Student: The target is a bacterial MoaD/ThiS family protein: MKCTIVVELKLFMFLKKHLPKTAAEGKVQLEFEKGATVKDLLSRMGIPVEDDNIIVINGIAYKQNDTTNALELNDGDTIAIFPPIAGGSRLLPDLRR

The starting binder is this nanobody: QVKLEESGGGSVQAGGSLRLSCAASGHISDTYIMGWFRQVPGKEREGVARILTGVGVTWYADSVRDRFTISQDNAKNTVYLQMNSLKLEDTAIYYCTLADIEDWDDDWGNAVWGQGTQVTVSS

Predicted complex (target, then binder):
């Protein structure tokens, strides 16, 4: 009986600091117990669960929030995590004066 | 080297629609950010819309949310900005931009910029 799952994670930009030095091209394969969640993945990598990154699971984009963090991972999932591109420093949508 | 070709600008009455196109030639990566800034002469440039290509995540300025839609055609490395319900304040020069996600920064210092296309909204 298989009790573990394997997912592929790719991190972008400054998030790559959370990868082990052996990771190639920003990618790592991760093994979890069946039933593991996105929150478990974030914790494994040391990515704060309260961050507001963009999480893409099997080509579907989600905001990093409590709802997304609770999603279960499945064997063979591909996951990409991006910083919040839309604002960065909050200057672009702020039309100031 | 990456080049951007913009098209679709022009004049329209308030409440009308325009569609901007921006085609990128050259190849920089599988994942990049394309979008538009706009500038009224004498004022600072402001971001309008962005798309993370391939992934399809979009972002909009609050002033254009629900009126403008950015989309992509991956087969042609082309993005489109559908501008509906245009207002007088949408009058500006619109610049297409492209940045490699790995070189992107908040100042867009490493971005490629188009030459700009005029959008004029009249009453």
């Amino acid at each position: 009986m298989k009790c573990t799952i394997v997912v592929e994670l790719k991190l972008f930009m400054f998030l790559k600091k959370h990868l082990p030095k052996t990771a190639a091209e920003g990618k790592v394969q991760l093994e979890f117990e069946k039933g593991a969640t996105v929150k478990d993945l974030l914790s494994r990598m040391g990515i704060p669960v309260e961050d507001d990154n963009i999480i893409v699971i099997n080509g579907i984009a989600y905001k990093q929030n409590d709802t997304t963090n609770a999603l279960e991972l499945n064997d063979g999932d591909t996951i990409a995590i991006f910083p919040p591109i839309a604002g960065g420093s909050r200057l672009l949508p702020d039309l100031r004066r | 080297q990456v080049k951007l070709e913009e098209s679709g600008g022009g004049s329209v009455q308030a409440g009308g629609s325009l569609r901007l196109s921006c085609a990128a030639s050259g190849h920089i990566s599988d994942t990049y950010i394309m979008g538009w800034f706009r500038q009224v002469p004498g004022k600072e440039r402001e971001g309008v819309a962005r798309i993370l290509t391939g992934v399809g995540v979009t972002w909009y300025a609050d002033s254009v949310r629900d009126r403008f839609t950015i989309s992509q055609d991956n087969a042609k490395n082309t993005v489109y900005l559908q501008m509906n319900s245009l207002k007088l304040e949408d009058t500006a020069i619109y610049y297409c931009t492209l940045a490699d996600i790995e070189d992107w920064d908040d100042d867009w210092g490493n971005a490629v910029w188009g030459q700009g296309t005029q959008v004029t909204v009249s009453s």

Tutor: Every structure and effect on binding here comes from computational prediction, not measurement.

Student: The first trial makes I33M in the binder's CDR1 and E102I in CDR3. If built, would this variant outbind our reference, the starting design?

Tutor: Probably not; it is predicted to fall short. In the reference, I33 packs against target I85, while E102 forms a salt bridge with target K16 and hydrogen-bonds to target M13's backbone. Isoleucine's side chain can make neither bond, which may matter, but the variant cannot be placed reliably.

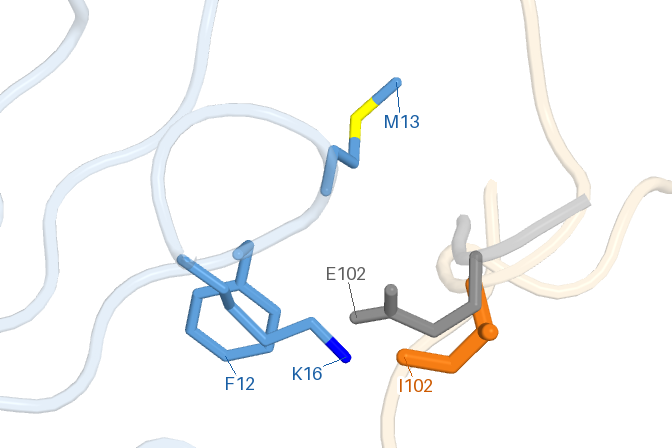
E102I overlaid on the reference pose near target M13 and K16, with the old side chain gray, the new orange and target residues blue. The close-ups each come from a single predicted structure, whose polar contacts are dashed; the text counts only contacts that most of the models share.

Student: Do W59V in CDR2 and I101Y in CDR3 hurt binding?

Tutor: Yes, predicted binding suffers. W59 lies against target A86, L92 and P93, and I101 against target F12, M13 and F82. The new contacts are uncertain; shrinking one side chain and enlarging the other may spoil these nonpolar fits.

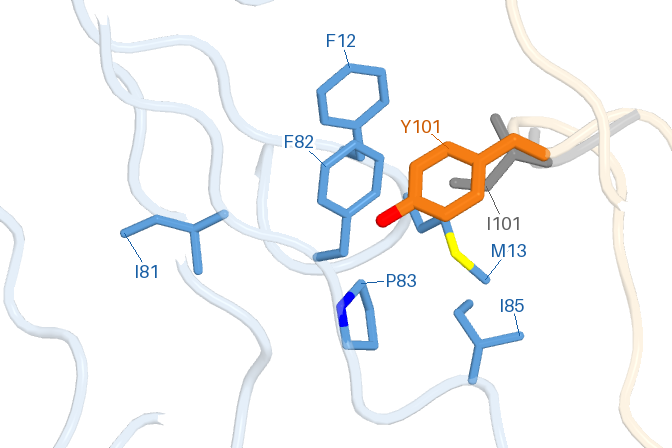
I101Y overlaid on the reference pose near target F12, M13 and F82.

Student: Does a variant with R50I and W59L, both in CDR2, lose affinity?

Tutor: Yes, predicted affinity falls. Isoleucine cannot reproduce R50's hydrogen bond to target A86's backbone, and leucine offers less surface than tryptophan. With no dependable pose, either remains a suspect.

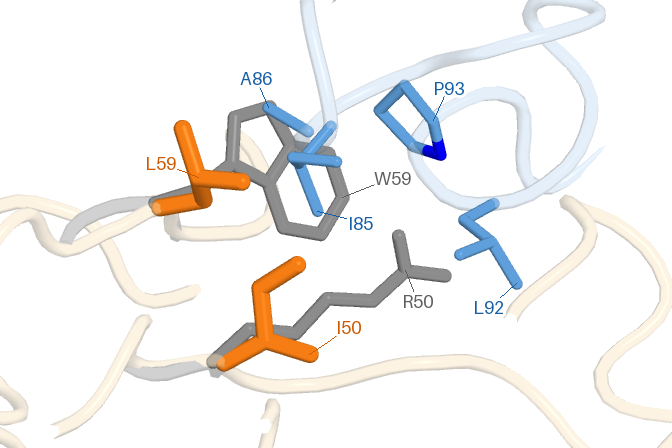
R50I and W59L overlaid on the reference pose near target A86, L92 and P93.

Student: Do E102L and D106T in CDR3 leave affinity intact?

Tutor: No, computed affinity drops. The pair removes the charge facing target K16 and the aspartate that hydrogen-bonds to target S89. Those losses could explain it, though the new arrangement is unclear.

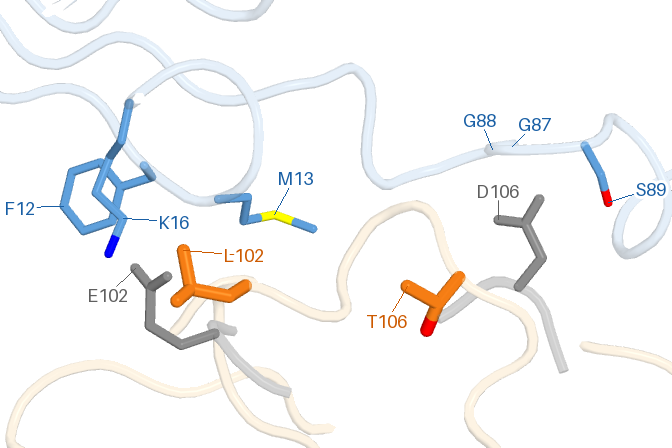
E102L and D106T overlaid on the reference pose near target K16 and S89.

Student: Is I101F with D105G, also in CDR3, predicted to improve on the reference?

Tutor: No, it is a large step backward, with no trustworthy pose. Phenylalanine might crowd target F12, M13 and F82. D105 has no stable target contact, but glycine could loosen the loop.

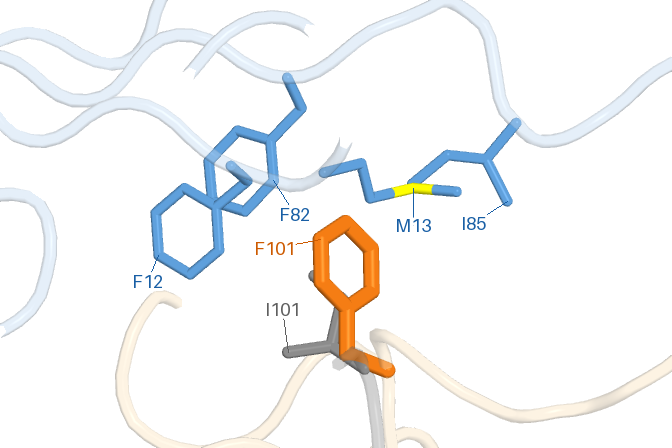
I101F beside target F12, M13 and F82.

Student: Do T31S in CDR1 and L52N in CDR2 bring a gain in affinity?

Tutor: No, they sharply reduce predicted affinity. T31 only grazes target F12, whereas L52 rests on target F82. Asparagine's polar amide may suit that ring poorly, but its placement is unresolved.

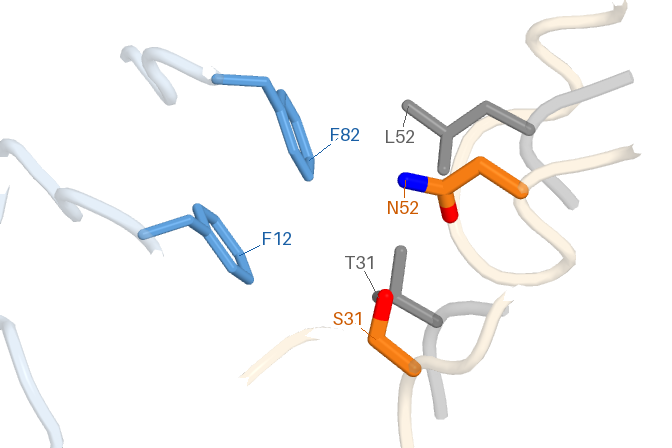
T31S and L52N beside target F12 and F82.

Student: Would a variant built with R50M and L52F beat the reference?

Tutor: Probably not; weaker binding is expected. Methionine gives up arginine's bond to target A86, and phenylalanine may be too bulky beside target F82. Neither can be located with confidence.

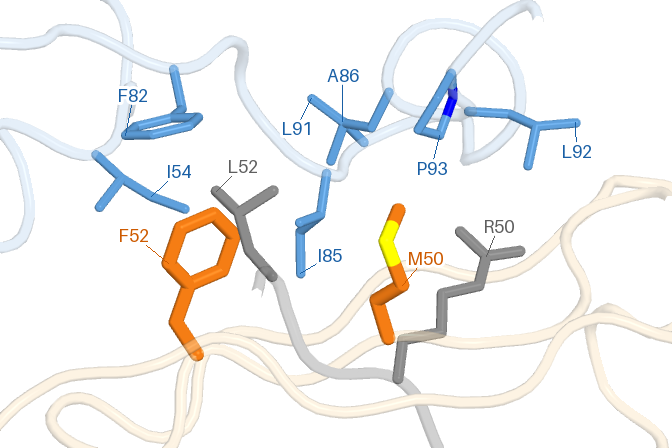
R50M and L52F beside target F82, I85 and A86.

Student: Does E102L with its CDR3 neighbor D103S hurt binding?

Tutor: Yes, modelled binding weakens, and the pose is uncertain. D103 has no consistent target partner. Each pair that removes E102 has fared worse, which suggests that its charge matters without isolating it.

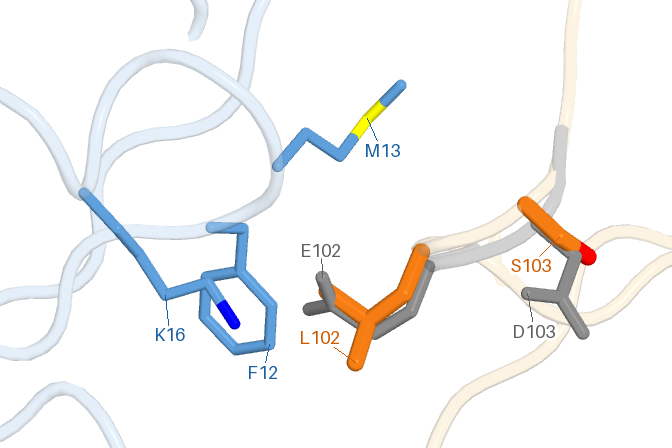
E102L and D103S overlaid on the reference pose near target M13 and K16.

Student: Does the variant with R50F and L52I lose affinity?

Tutor: Yes, a loss is predicted. Arginine's bond to target A86 is again forfeited, and isoleucine branches differently from the leucine against target F82. The new geometry is too doubtful to assign blame.

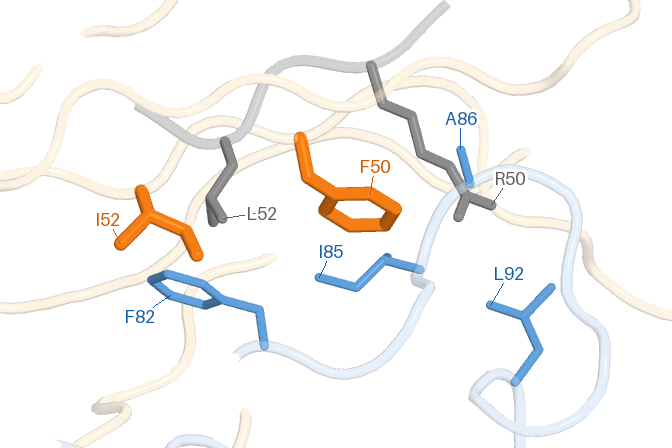
R50F and L52I beside target F82 and A86.

Student: Do T31I and I101V leave affinity intact?

Tutor: Yes, predicted affinity is about the same. I31 packs against target F12, which threonine only brushed, while the shorter V101 keeps target M13 but loses F12 and F82. The effects may cancel, and the starting design remains the reference.

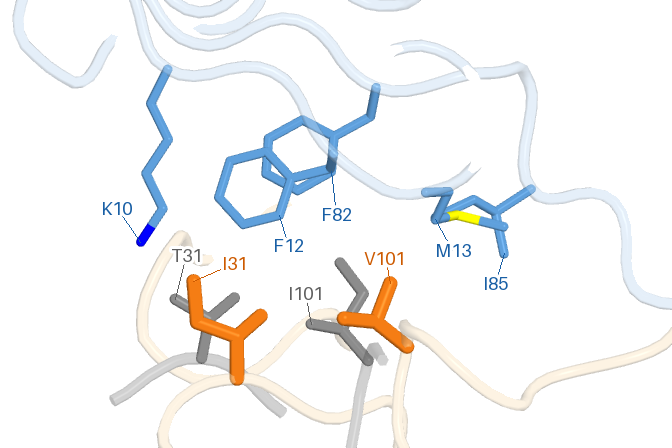
T31I and I101V beside target F12, M13 and F82.

Student: Is W59D with D106E predicted to be an improvement?

Tutor: No, it is a major setback, without a reliable pose. A small charged group probably cannot replace tryptophan against target L92 and P93, and the longer glutamate may disturb the bonds to target S89.

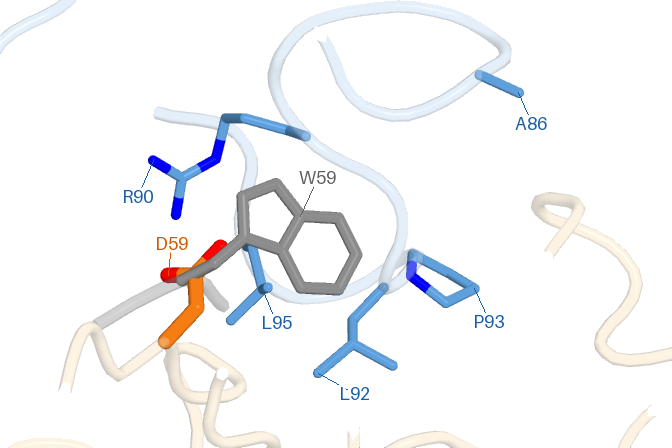
W59D beside target A86, L92 and P93.

Student: Do I33L in CDR1, V55Q in CDR2, and W104Y and D105S in CDR3 together raise affinity?

Tutor: Yes, predicted affinity improves, and this becomes the reference. W104 lay against target M13; Y104 meets target I85 and hydrogen-bonds to target A86's backbone. L33 retains target I85, position 55 trades target V56 for F12, and binder V57 gains target A61. Position 105 still has no steady partner. Tyrosine's mix of ring and hydroxyl may help, but the changes share the credit.

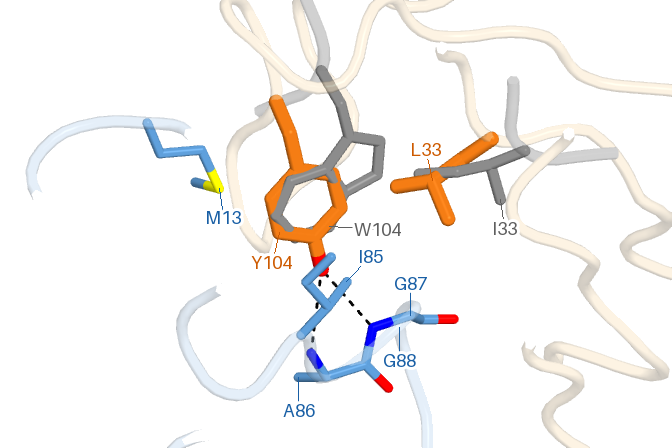
W104Y and I33L beside target M13, I85 and A86.

Student: If T31E and L52T were added, would that beat the reference?

Tutor: Most likely, by the predictions, so both carry forward. Position 31 stays against target F12, and 52 against target F82. Binder Q55 gains target A80, while Y104 loses its bond to target A86. These contacts do not clearly explain the gain.

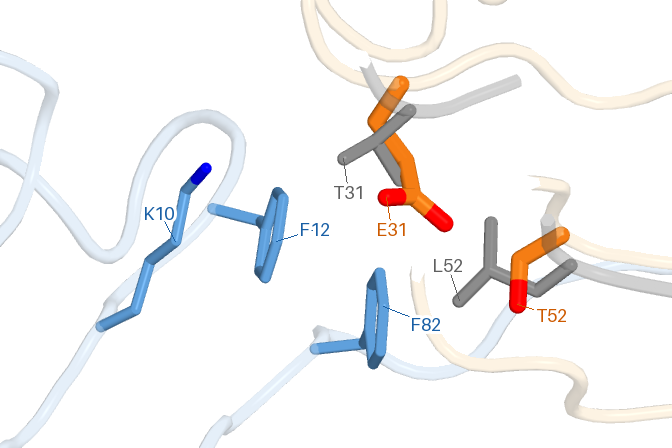
T31E and L52T beside target K10, F12 and F82.

Student: Do R50M and Q55W hurt binding?

Tutor: No, they are predicted to help, and both join the reference. R50 has no stable contact by now, whereas M50 packs against target I85. W55 keeps glutamine's partners, target F12, A80 and F82, and adds V56; its broad ring plausibly suits this hydrophobic patch.

The pose also shifts. Binder L33 gains target M13, and framework F37 and G47 engage target G87, while binder E31 leaves target F12 and binder T52 and I101 leave target F82. R50M fared worse alongside L52F, so its surroundings or companion change probably matter.

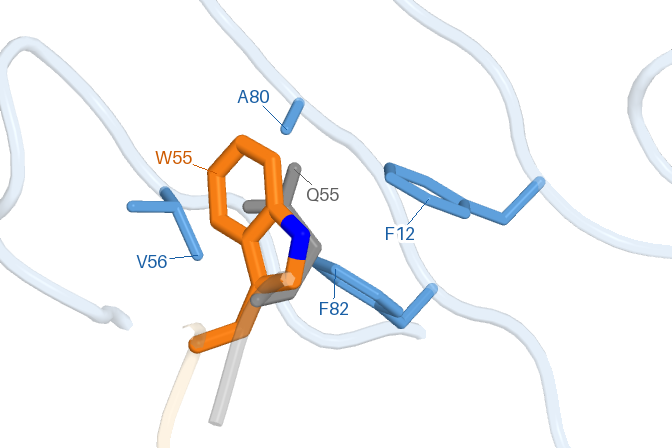
Q55W beside target F12, V56, A80 and F82.

Student: Does the variant with W55I and D106F lose affinity?

Tutor: Yes, predicted affinity falls steeply. Of tryptophan's partners, I55 keeps only target F82, and binder R65 and F68 lose backbone hydrogen bonds with target R97. F106 keeps aspartate's current contact with target A86 and adds F14, and binder T52 regains target F82, but these apparently cannot compensate.

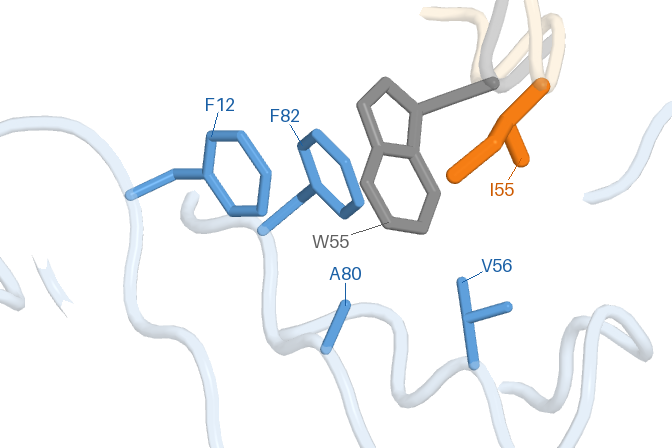
W55I beside target F12, V56, A80 and F82.

Student: Do E102R and D106N leave affinity intact?

Tutor: No, computed affinity drops a long way. N106 still touches target A86, but R102 scarcely reaches target K16, and the salt bridge is gone. Binder R65 and F68 again lose their bonds with target R97. Placing a positive charge opposite lysine is a likely contributor.

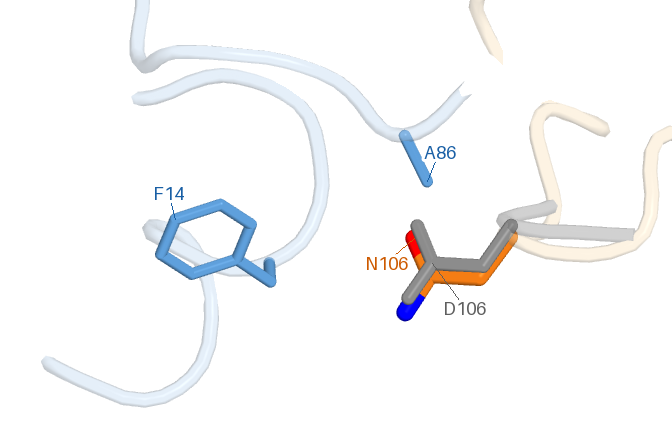
D106N beside target F14 and A86.

Student: Which design is best overall?

Tutor: The one carrying T31E, I33L, R50M, L52T, V55W, W104Y and D105S, predicted to bind far better than the start, with a confidently modelled interface: QVKLEESGGGSVQAGGSLRLSCAASGHISDEYLMGWFRQVPGKEREGVAMITTGWGVTWYADSVRDRFTISQDNAKNTVYLQMNSLKLEDTAIYYCTLADIEDYSDDWGNAVWGQGTQVTVSS

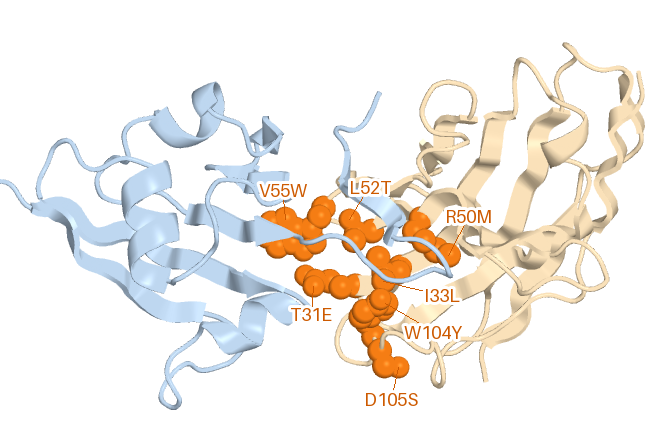
The final complex, with the target pale blue, the binder pale orange and side chains that differ from the start as orange spheres.

Student: What does this target want from a binder?

Tutor: The predictions favor broad aromatic side chains in CDR2: W55 over target F12, V56, A80 and F82, and W59 against target M13, F82, P84, I85 and L91 to P93. Around them, nonpolar L33 and I101 cover target M13, M50 meets target I85, and V57 meets target I54 and F82.

In CDR3, they favor an acidic E102 opposite target K16, with Y104 and W108 packing against target I85 and hydrogen-bonding to target A86's backbone. Binder T58 and framework Y60, R65, F68 and T69 hold the target's L92 to R97 stretch through hydrogen bonds, with a salt bridge from R65 to target D94.

They disfavor shrinking W55 or W59, putting an aromatic ring at 101, and neutralizing or reversing the charge at 102. Since every trial combines changes, each of these preferences is an inference.